# Stepwise changes to a minibinder for long polar fimbria protein A

The target was long polar fimbria protein A from Moellerella wisconsensis, possibly a single domain of it.

Target sequence: MKKTVIAATIITTTLFCANVFAKDGTIRFVGDIVDSPCVVNPESQDQLVRLGQVKRASLLKDTVSTPVPFQIILEECDITADAGLSVEVGFTGEGAEEAPELITLSGPGSAKKVGIQLLDETGSAIALNTETFTKENLVANQNILNFAAQYKKIGENVEIGHANGTADFNLTYK

Starting minibinder: SSEEDKRLLMMLKRMAQSLENEMFTLRNMLIEAKGDEERAEYLRERLRELERIHEAVKRMIEEVRAR

Here is the predicted structure of the unmutated complex.
């Protein structure tokens, strides 16, 4: 008796299970819990300072661009803890190669031989990483720390390009 | 210090802060006045006046604090 066996081929489709928990969006929550005498206003913690467009010729002639003011706002300052409270502000970041006191320009297509200079409320330079500004005689509740930023040429071979930089600030209460 | 000295000190510190903010504003206005020498000279004189007052206020703060 000759067999007529139909071999049923079981095709196992092992689809790799992609992650089926797709999300529609992400919400990030950022912040700090502190015991400092003041708190930094949230808009001051992550600022954008628009230095604008500056002509190469103007920078070569004047050495610096027009300063652009910016502020660090301290809130909820508690003076009951100490009469004569001061705050020391330092700026840190990556220094320009030939002028480490200036904030380096970063990113592809950056201008060359230009850095970003920080100024205190009197227009005096604050060297990145090494110098500080001290605001004395803090008052209760709100204190405004005034600064400015400008481009500064580092040499005569200024090359055009994007001119973006970043600095962090640090506060020391005394 | 007495309670009156504490109140005076708070008032002087607020005055110093107000002067510092106004001097900063005047320095920015002076930058914008480039090319207008009459306005620039007016702003420089105003700034010098505020600087003198500010120094006097800072001295008063130190004197009251030392009591």
């Amino acid at each position: 008796m000759k067999k007529t066996v139909i071999a049923a081929t079981i095709i196992t489709t092992t689809l790799f299970c992609a992650n089926v928990f797709a999300k529609d969006g992400t919400i990030r929550f950022v912040g700090d819990i502190v015991d400092s005498p003041c708190v930094v206003n949230p808009e001051s913690q992550d600022q954008l300072v628009r230095l604008g467009q500056v002509k190469r010729a103007s920078l070569l002639k004047d050495t610096v661009s027009t300063p652009v003011p910016f502020q660090i706002i301290l809130e909820e300052c508690d003076i009951t803890a100490d009469a004569g409270l001061s705050v020391e502000v330092g700026f840190t970041g990556e220094g320009a190669e030939e002028a480490p006191e200036l904030i380096t320009l970063s990113g592809p297509g950056s201008a060359k031989k230009v850095g970003i200079q920080l100024l205190d409320e009197t227009g005096s330079a604050i060297a990145l990483n090494t110098e500080t500004f001290t605001k004395e005689n803090l008052v209760a509740n709100q204190n405004i720390l005034n600064f400015a930023a400008q481009y500064k040429k580092i040499g005569e071979n200024v090359e055009i390009g994007h001119a973006n930089g970043t600095a962090d600030f640090n506060l020391t209460y005394k | 210090s007495s309670e009156e000295d504490k109140r005076l000190l708070m008032m002087l510190k607020r005055m110093a802060q107000s002067l510092e903010n106004e001097m900063f504003t005047l320095r920015n206005m002076l930058i914008e006045a480039k090319g207008d020498e009459e306005r620039a000279e007016y702003l420089r004189e105003r700034l010098r006046e505020l600087e003198r007052i500010h120094e006097a206020v800072k001295r008063m703060i130190e004197e009251v604090r030392a009591r």

All structures and effects on binding described here were computed with a structure prediction model, not measured.

Round 1. The change N28M replaced an asparagine in the binder's first helix that only grazed the target's Pro69. The variant ranked far better than the start and became the working design. Met28 lay properly against Pro69, which sits in a strand. A proline ring offers a nonpolar surface and no hydrogen bond donor, so a long, flexible, hydrophobic side chain probably suited it better than a short polar amide.

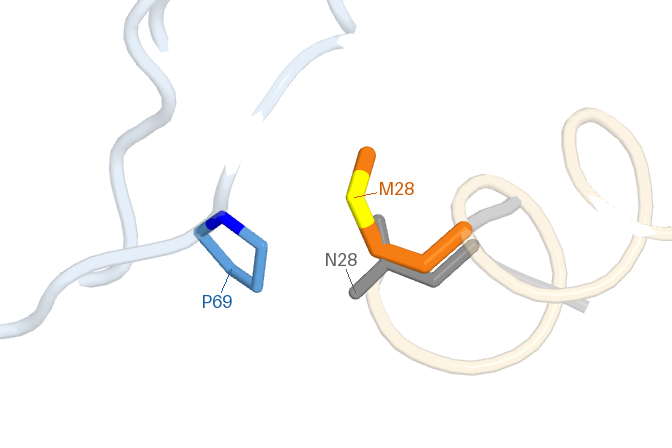
N28M beside the target's Pro69, with the old side chain in gray, the new one in orange and target residues in blue. Only one of the repeated predictions is pictured each time, with dashes for its possible hydrogen bonds; the discussion ignores those that don't recur across predictions.

Round 2. E41A removed a glutamate from the second helix, at a position with no consistent target contact. Predicted binding was essentially unchanged, and the change was not kept. Ala41 also stayed clear of the target, which probably explains why losing the charge mattered so little.

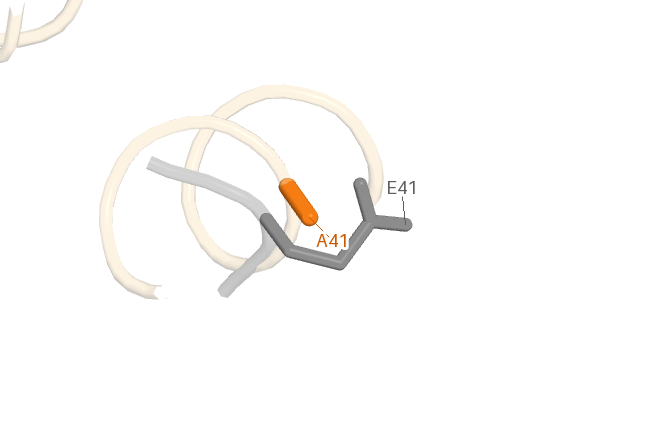
E41A, with no target residue close enough to be drawn.

Round 3. Near the start of the first helix, K6V replaced a lysine that rested against the target's Asp82. The variant ranked about level with the working design, so Lys6 stayed. Val6 touched the target's Ala81 instead. Either the contacts were of similar value or neither contributed much.

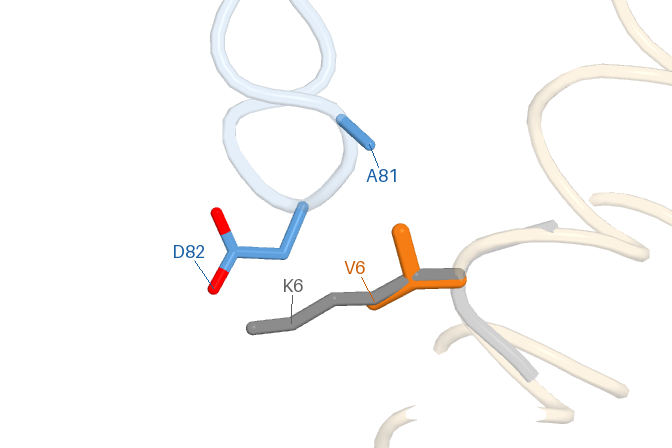
K6V near the target's Ala81 and Asp82.

Round 4. I31A shortened a first-helix side chain that lay against Pro67, in a target loop. By the model, this variant was more likely to bind, and it became the working design. Ala31 still touched Pro67, and the binder's Met28 now reached that proline too. The binder also gained hydrogen bonds from Lys13 to the backbone of the target's Leu138, and from Arg27 to the backbone of Thr122. Gains spread along the helix suggest that the bulky isoleucine had kept it from settling closely onto the target.

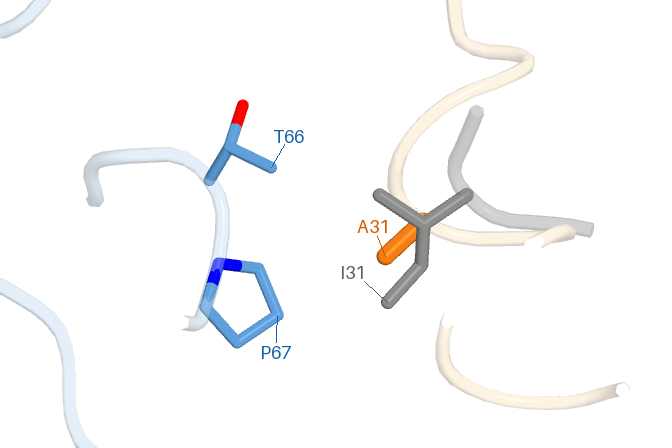
I31A beside the target's Thr66 and Pro67.

Round 5. Q17T altered a first-helix glutamine that leaned on the target's Val139 and hydrogen-bonded to Asn143. The change was predicted to weaken binding and was dropped. Thr17 only brushed Asn137 and Val139, and the bond from the binder's Lys13 to the Leu138 backbone disappeared as well. Threonine is polar too, but it was probably too short to reach glutamine's partners.

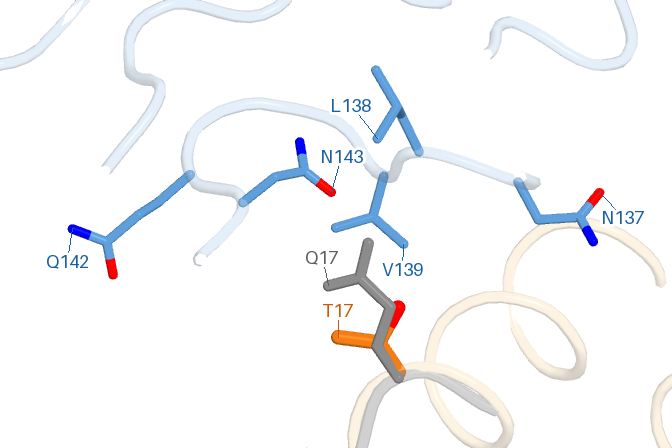
Q17T among the target's Asn137, Leu138, Val139 and Asn143.

Round 6. R27Q replaced a first-helix arginine that rested on the target's Thr122 and hydrogen-bonded to the loop backbone at Glu121 and Thr122. The variant ranked worse, and Arg27 was retained. Gln27 preserved the packing and the backbone bond at Thr122 but lost the bond to Glu121. That was the visible difference, although a contact that vanishes is not necessarily the cause of a decline.

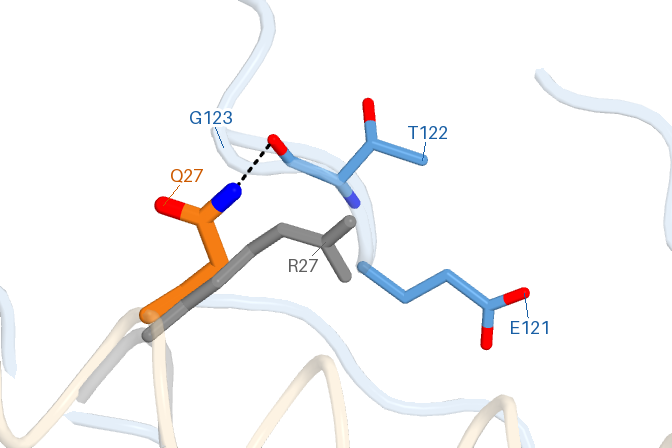
R27Q against the target's Glu121, Thr122 and Gly123.

Round 7. R27V put a small hydrophobic residue in place of the same arginine, with its contacts to the target's Glu121 and Thr122. The ranking hardly moved, and the working design stood. Val27 sat against Thr122 without any hydrogen bonds, and the binder's Lys13 lost its bond to Leu138. Valine thus gave up more polar contacts than glutamine yet fared better, an order that the contacts did not explain. Arginine's backbone bonds appeared to be dispensable.

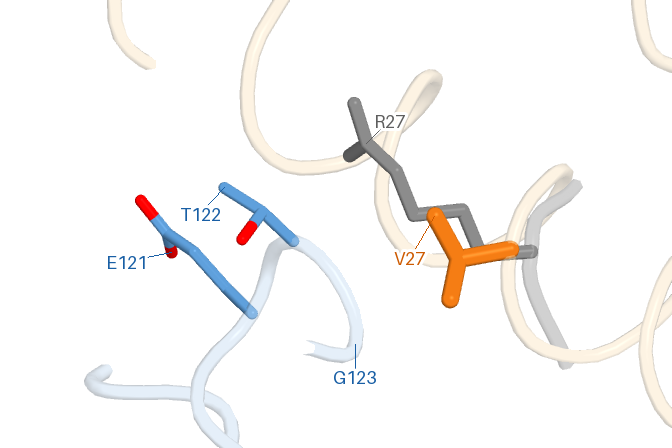
R27V against the target's Glu121, Thr122 and Gly123.

Round 8. In the loop between the binder's helices, K34R exchanged a lysine that lay against the target's Asp62 and formed a salt bridge with it. The model found the variant about as likely to bind as before, so Lys34 remained. Arg34 reproduced the packing and the salt bridge, suggesting that either long, positive side chain could serve this aspartate.

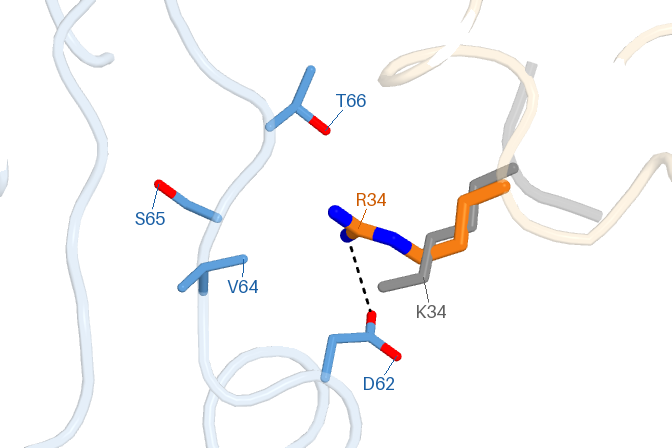
R34 replacing lysine in K34R, near the target's Asp62, Val64, Ser65 and Thr66.

Round 9. R14L replaced a first-helix arginine lying against the target's Val139. There was no appreciable change in rank, and leucine was not adopted. Leu14 covered the same valine. The stem of an arginine is itself nonpolar, so it may already have supplied what leucine could offer.

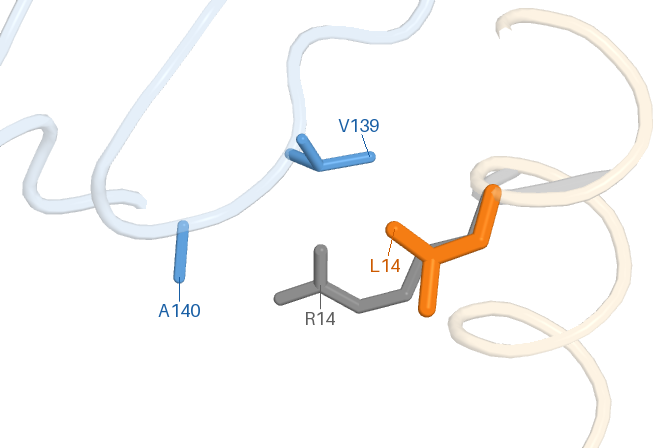
R14L beside the target's Val139 and Ala140.

Round 10. M10E+I61V changed a position in each helix. Met10 had no lasting contact with the target, while Ile61 rested on the target's Asn137. The pair was predicted to strengthen binding and was carried into the working design. Glu10 likewise made no regular contact, and Val61 only skimmed Asn137. Less bulk beside that target loop may have helped, as might a more polar surface on the binder. The contacts gave no clear explanation, however, and neither change was tested alone.

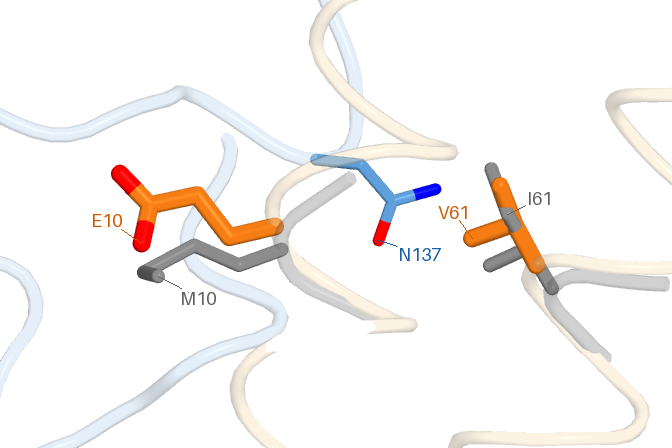
M10E+I61V, with the target's Asn137.

Round 11. Q17T was tried on the updated working design, where Gln17 still touched the target's Val139 and hydrogen-bonded to Asn143. Once again it ranked worse and was discarded. Thr17 made only a glancing contact with Val139. This time no loss was seen at the binder's Lys13, which pointed to glutamine's own reach and hydrogen bond as the likelier reason for both results.

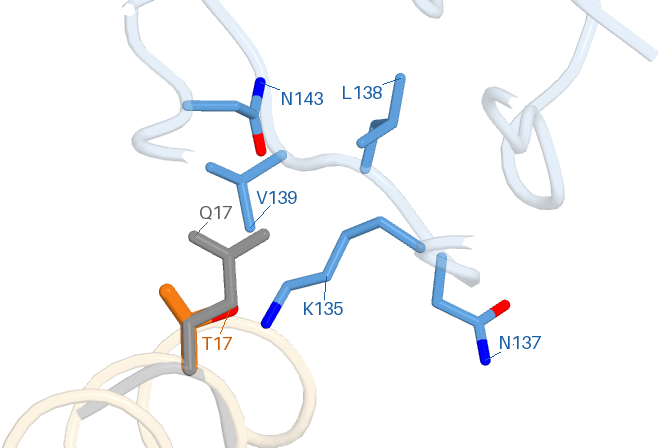
Q17T with the target's Lys135, Asn137, Val139 and Asn143.

Round 12. R27D+M28I changed neighbors in the first helix. Arg27 bonded to the target's backbone at Glu121 and Thr122, and Met28 by now lay across Pro67, Pro69 and Ala148. The variant was far less likely to bind, by the model, and was set aside. It could not be placed reliably on the target, so there were no new contacts to interpret. Aspartate may have been repelled by the target's Glu121, and branched isoleucine may have lacked methionine's reach, but these effects could not be separated.

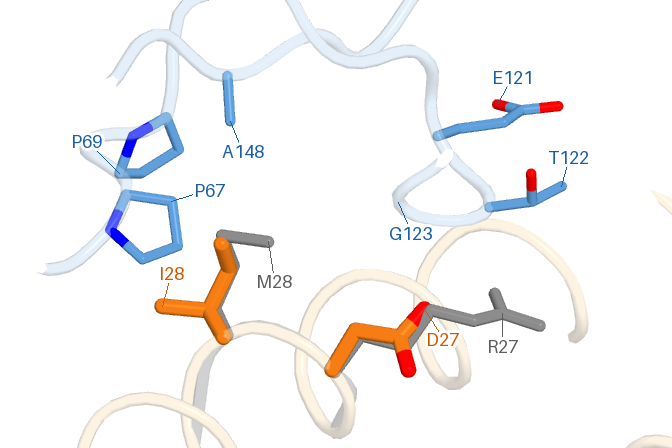
R27D+M28I with the target's Pro67, Pro69, Glu121, Thr122 and Ala148.

Round 13. E20R+F24V altered the middle of the first helix. Glu20 formed a salt bridge with the target's Lys135 while lying near the similarly charged Glu121, and Phe24 nestled among Pro69, Glu121, Asn146 and Phe147. Predicted binding weakened sharply, and neither change was kept. The model found no trustworthy arrangement for the complex. Arginine would have brought a positive charge toward Lys135, and valine would have left much of the ring's space empty. Either or both could have been responsible.

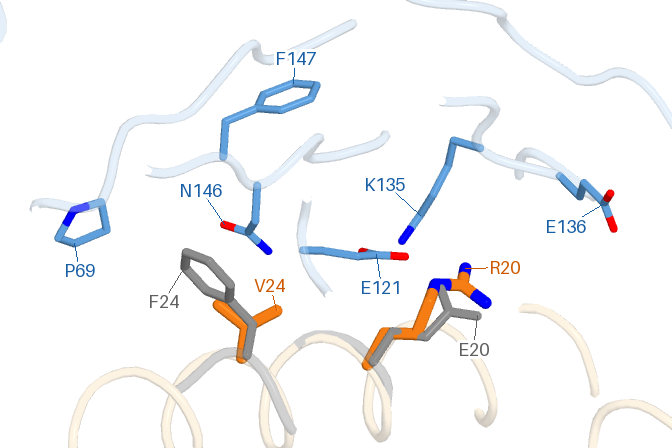
E20R+F24V laid onto the earlier design's pose, with the target's Pro69, Glu121, Lys135, Asn146 and Phe147.

Round 14. M28Q replaced the methionine spanning the target's Pro67, Pro69 and Ala148 with a polar residue of similar length. This variant ranked far worse, leaving Met28 in place. Its position on the target was too uncertain for contacts to be read. Together with the starting asparagine, the result suggested that length alone was insufficient and that this patch favored a nonpolar side chain.

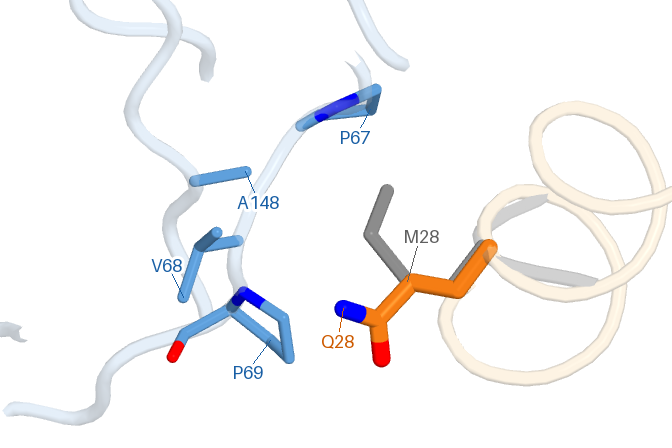
M28Q laid onto the earlier design's pose, with the target's Pro67, Val68, Pro69 and Ala148.

Round 15. K13A+E55A trimmed a charged residue in each helix. Lys13 hydrogen-bonded to the target's backbone at Ala83 and Leu138 and lay along Asn137 and Val139, whereas Glu55 had no persistent contact. By the model, the variant was less likely to bind, and it was not carried forward. Ala13 scarcely reached Asn137 and Val139, and Ala55 remained out of contact. The binder's Gln17 gained a bond to the Asn137 backbone, evidently without making up the difference. Losing lysine's reach into the target loops was the more plausible cause, though no variant isolated it.

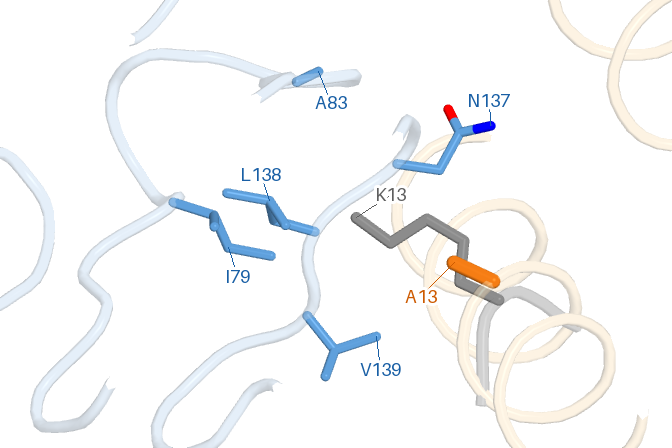
K13A with the target's Ile79, Ala83, Asn137, Leu138 and Val139.

Round 16. F24Y+R27I added a hydroxyl to the ring that sat among the target's Pro69, Glu121, Asn146 and Phe147, and replaced the arginine bonded to the Glu121 and Thr122 backbone. The pair ranked much worse and was dropped. Tyr24 kept the ring's contacts and added a hydrogen bond to the Phe147 backbone. Ile27 only rested on Thr122, and the binder's Met28 lost touch with Pro69. Since valine had been tolerated at position 27, one possibility was that the hydroxyl shifted the helix and spoiled methionine's fit, but isoleucine could not be ruled out. An added hydrogen bond did not guarantee a better prediction.

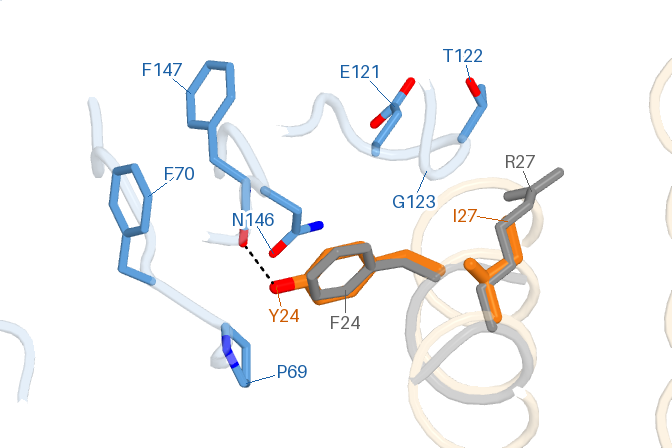
F24Y+R27I with the target's Pro69, Glu121, Thr122, Asn146 and Phe147.

Round 17. E20N neutralized and shortened the glutamate that paired with the target's Lys135 and sat close to Glu121. The model predicted weaker binding, so Glu20 stayed. Asn20 hydrogen-bonded to Glu121, removing the like-charge pairing but also the salt bridge. The attraction to Lys135 had apparently been worth more than the repulsion cost.

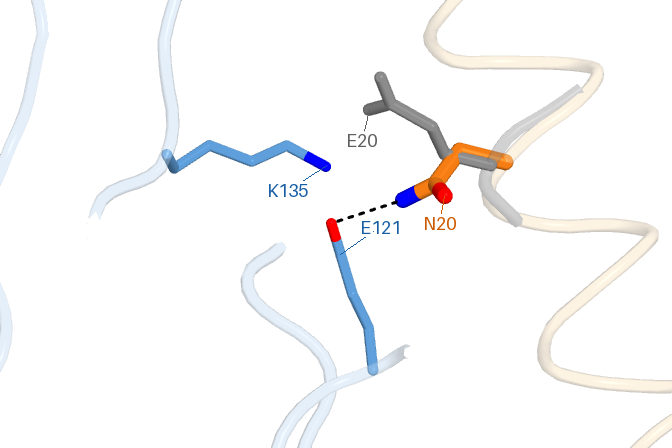
E20N with the target's Glu121 and Lys135.

The best design overall was the one from round 10, carrying M10E+N28M+I31A+I61V. It ranked far better than the start, and its interface was predicted with confidence.

Final sequence: SSEEDKRLLEMLKRMAQSLENEMFTLRMMLAEAKGDEERAEYLRERLRELERIHEAVKRMVEEVRAR

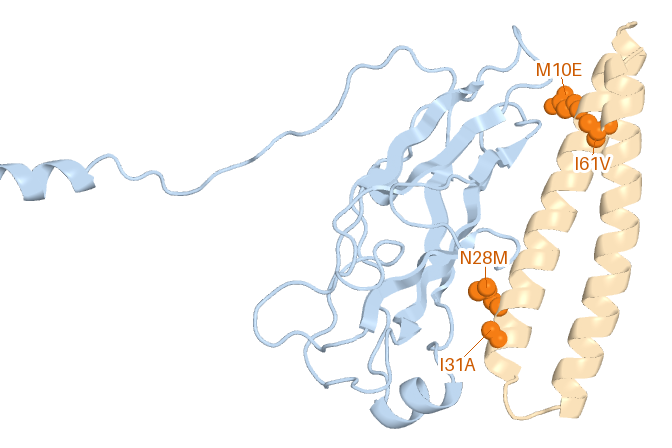
The final complex, with the target in pale blue, the binder in pale orange and the side chains that differ from the start as orange spheres.

The predictions favored a binder whose first helix carried most of the interface around a nonpolar center. The clearest preference was for methionine at position 28, over the target's Pro67, Pro69 and Ala148, with a small alanine at 31 beside Pro67. Phenylalanine at 24 was the best-supported choice next to Pro69 and Phe147, although its replacements were only tested alongside other changes.

Further along that helix, the model favored polar side chains with enough reach: glutamate at 20 for the target's Lys135, glutamine at 17 for Val139 and Asn143 and, less certainly, lysine at 13 for the backbone at Ala83 and Leu138. The binder's Asn21 bonded to Asn146, and its Glu62 and Arg65 met Asn137 and Gly84, but these were never varied. There was latitude for arginine or valine at 27, arginine or leucine at 14, and lysine or arginine at 34 opposite the target's Asp62. Glu10 and Val61 were favored as a pair.

The predictions argued against polar amides at 28, isoleucine's bulk at 31, shortening 17 to threonine, giving up the negative charge at 20 and glutamine at 27. They also warned against changing 27 together with 24 or 28, since both combinations tried were predicted to weaken binding greatly.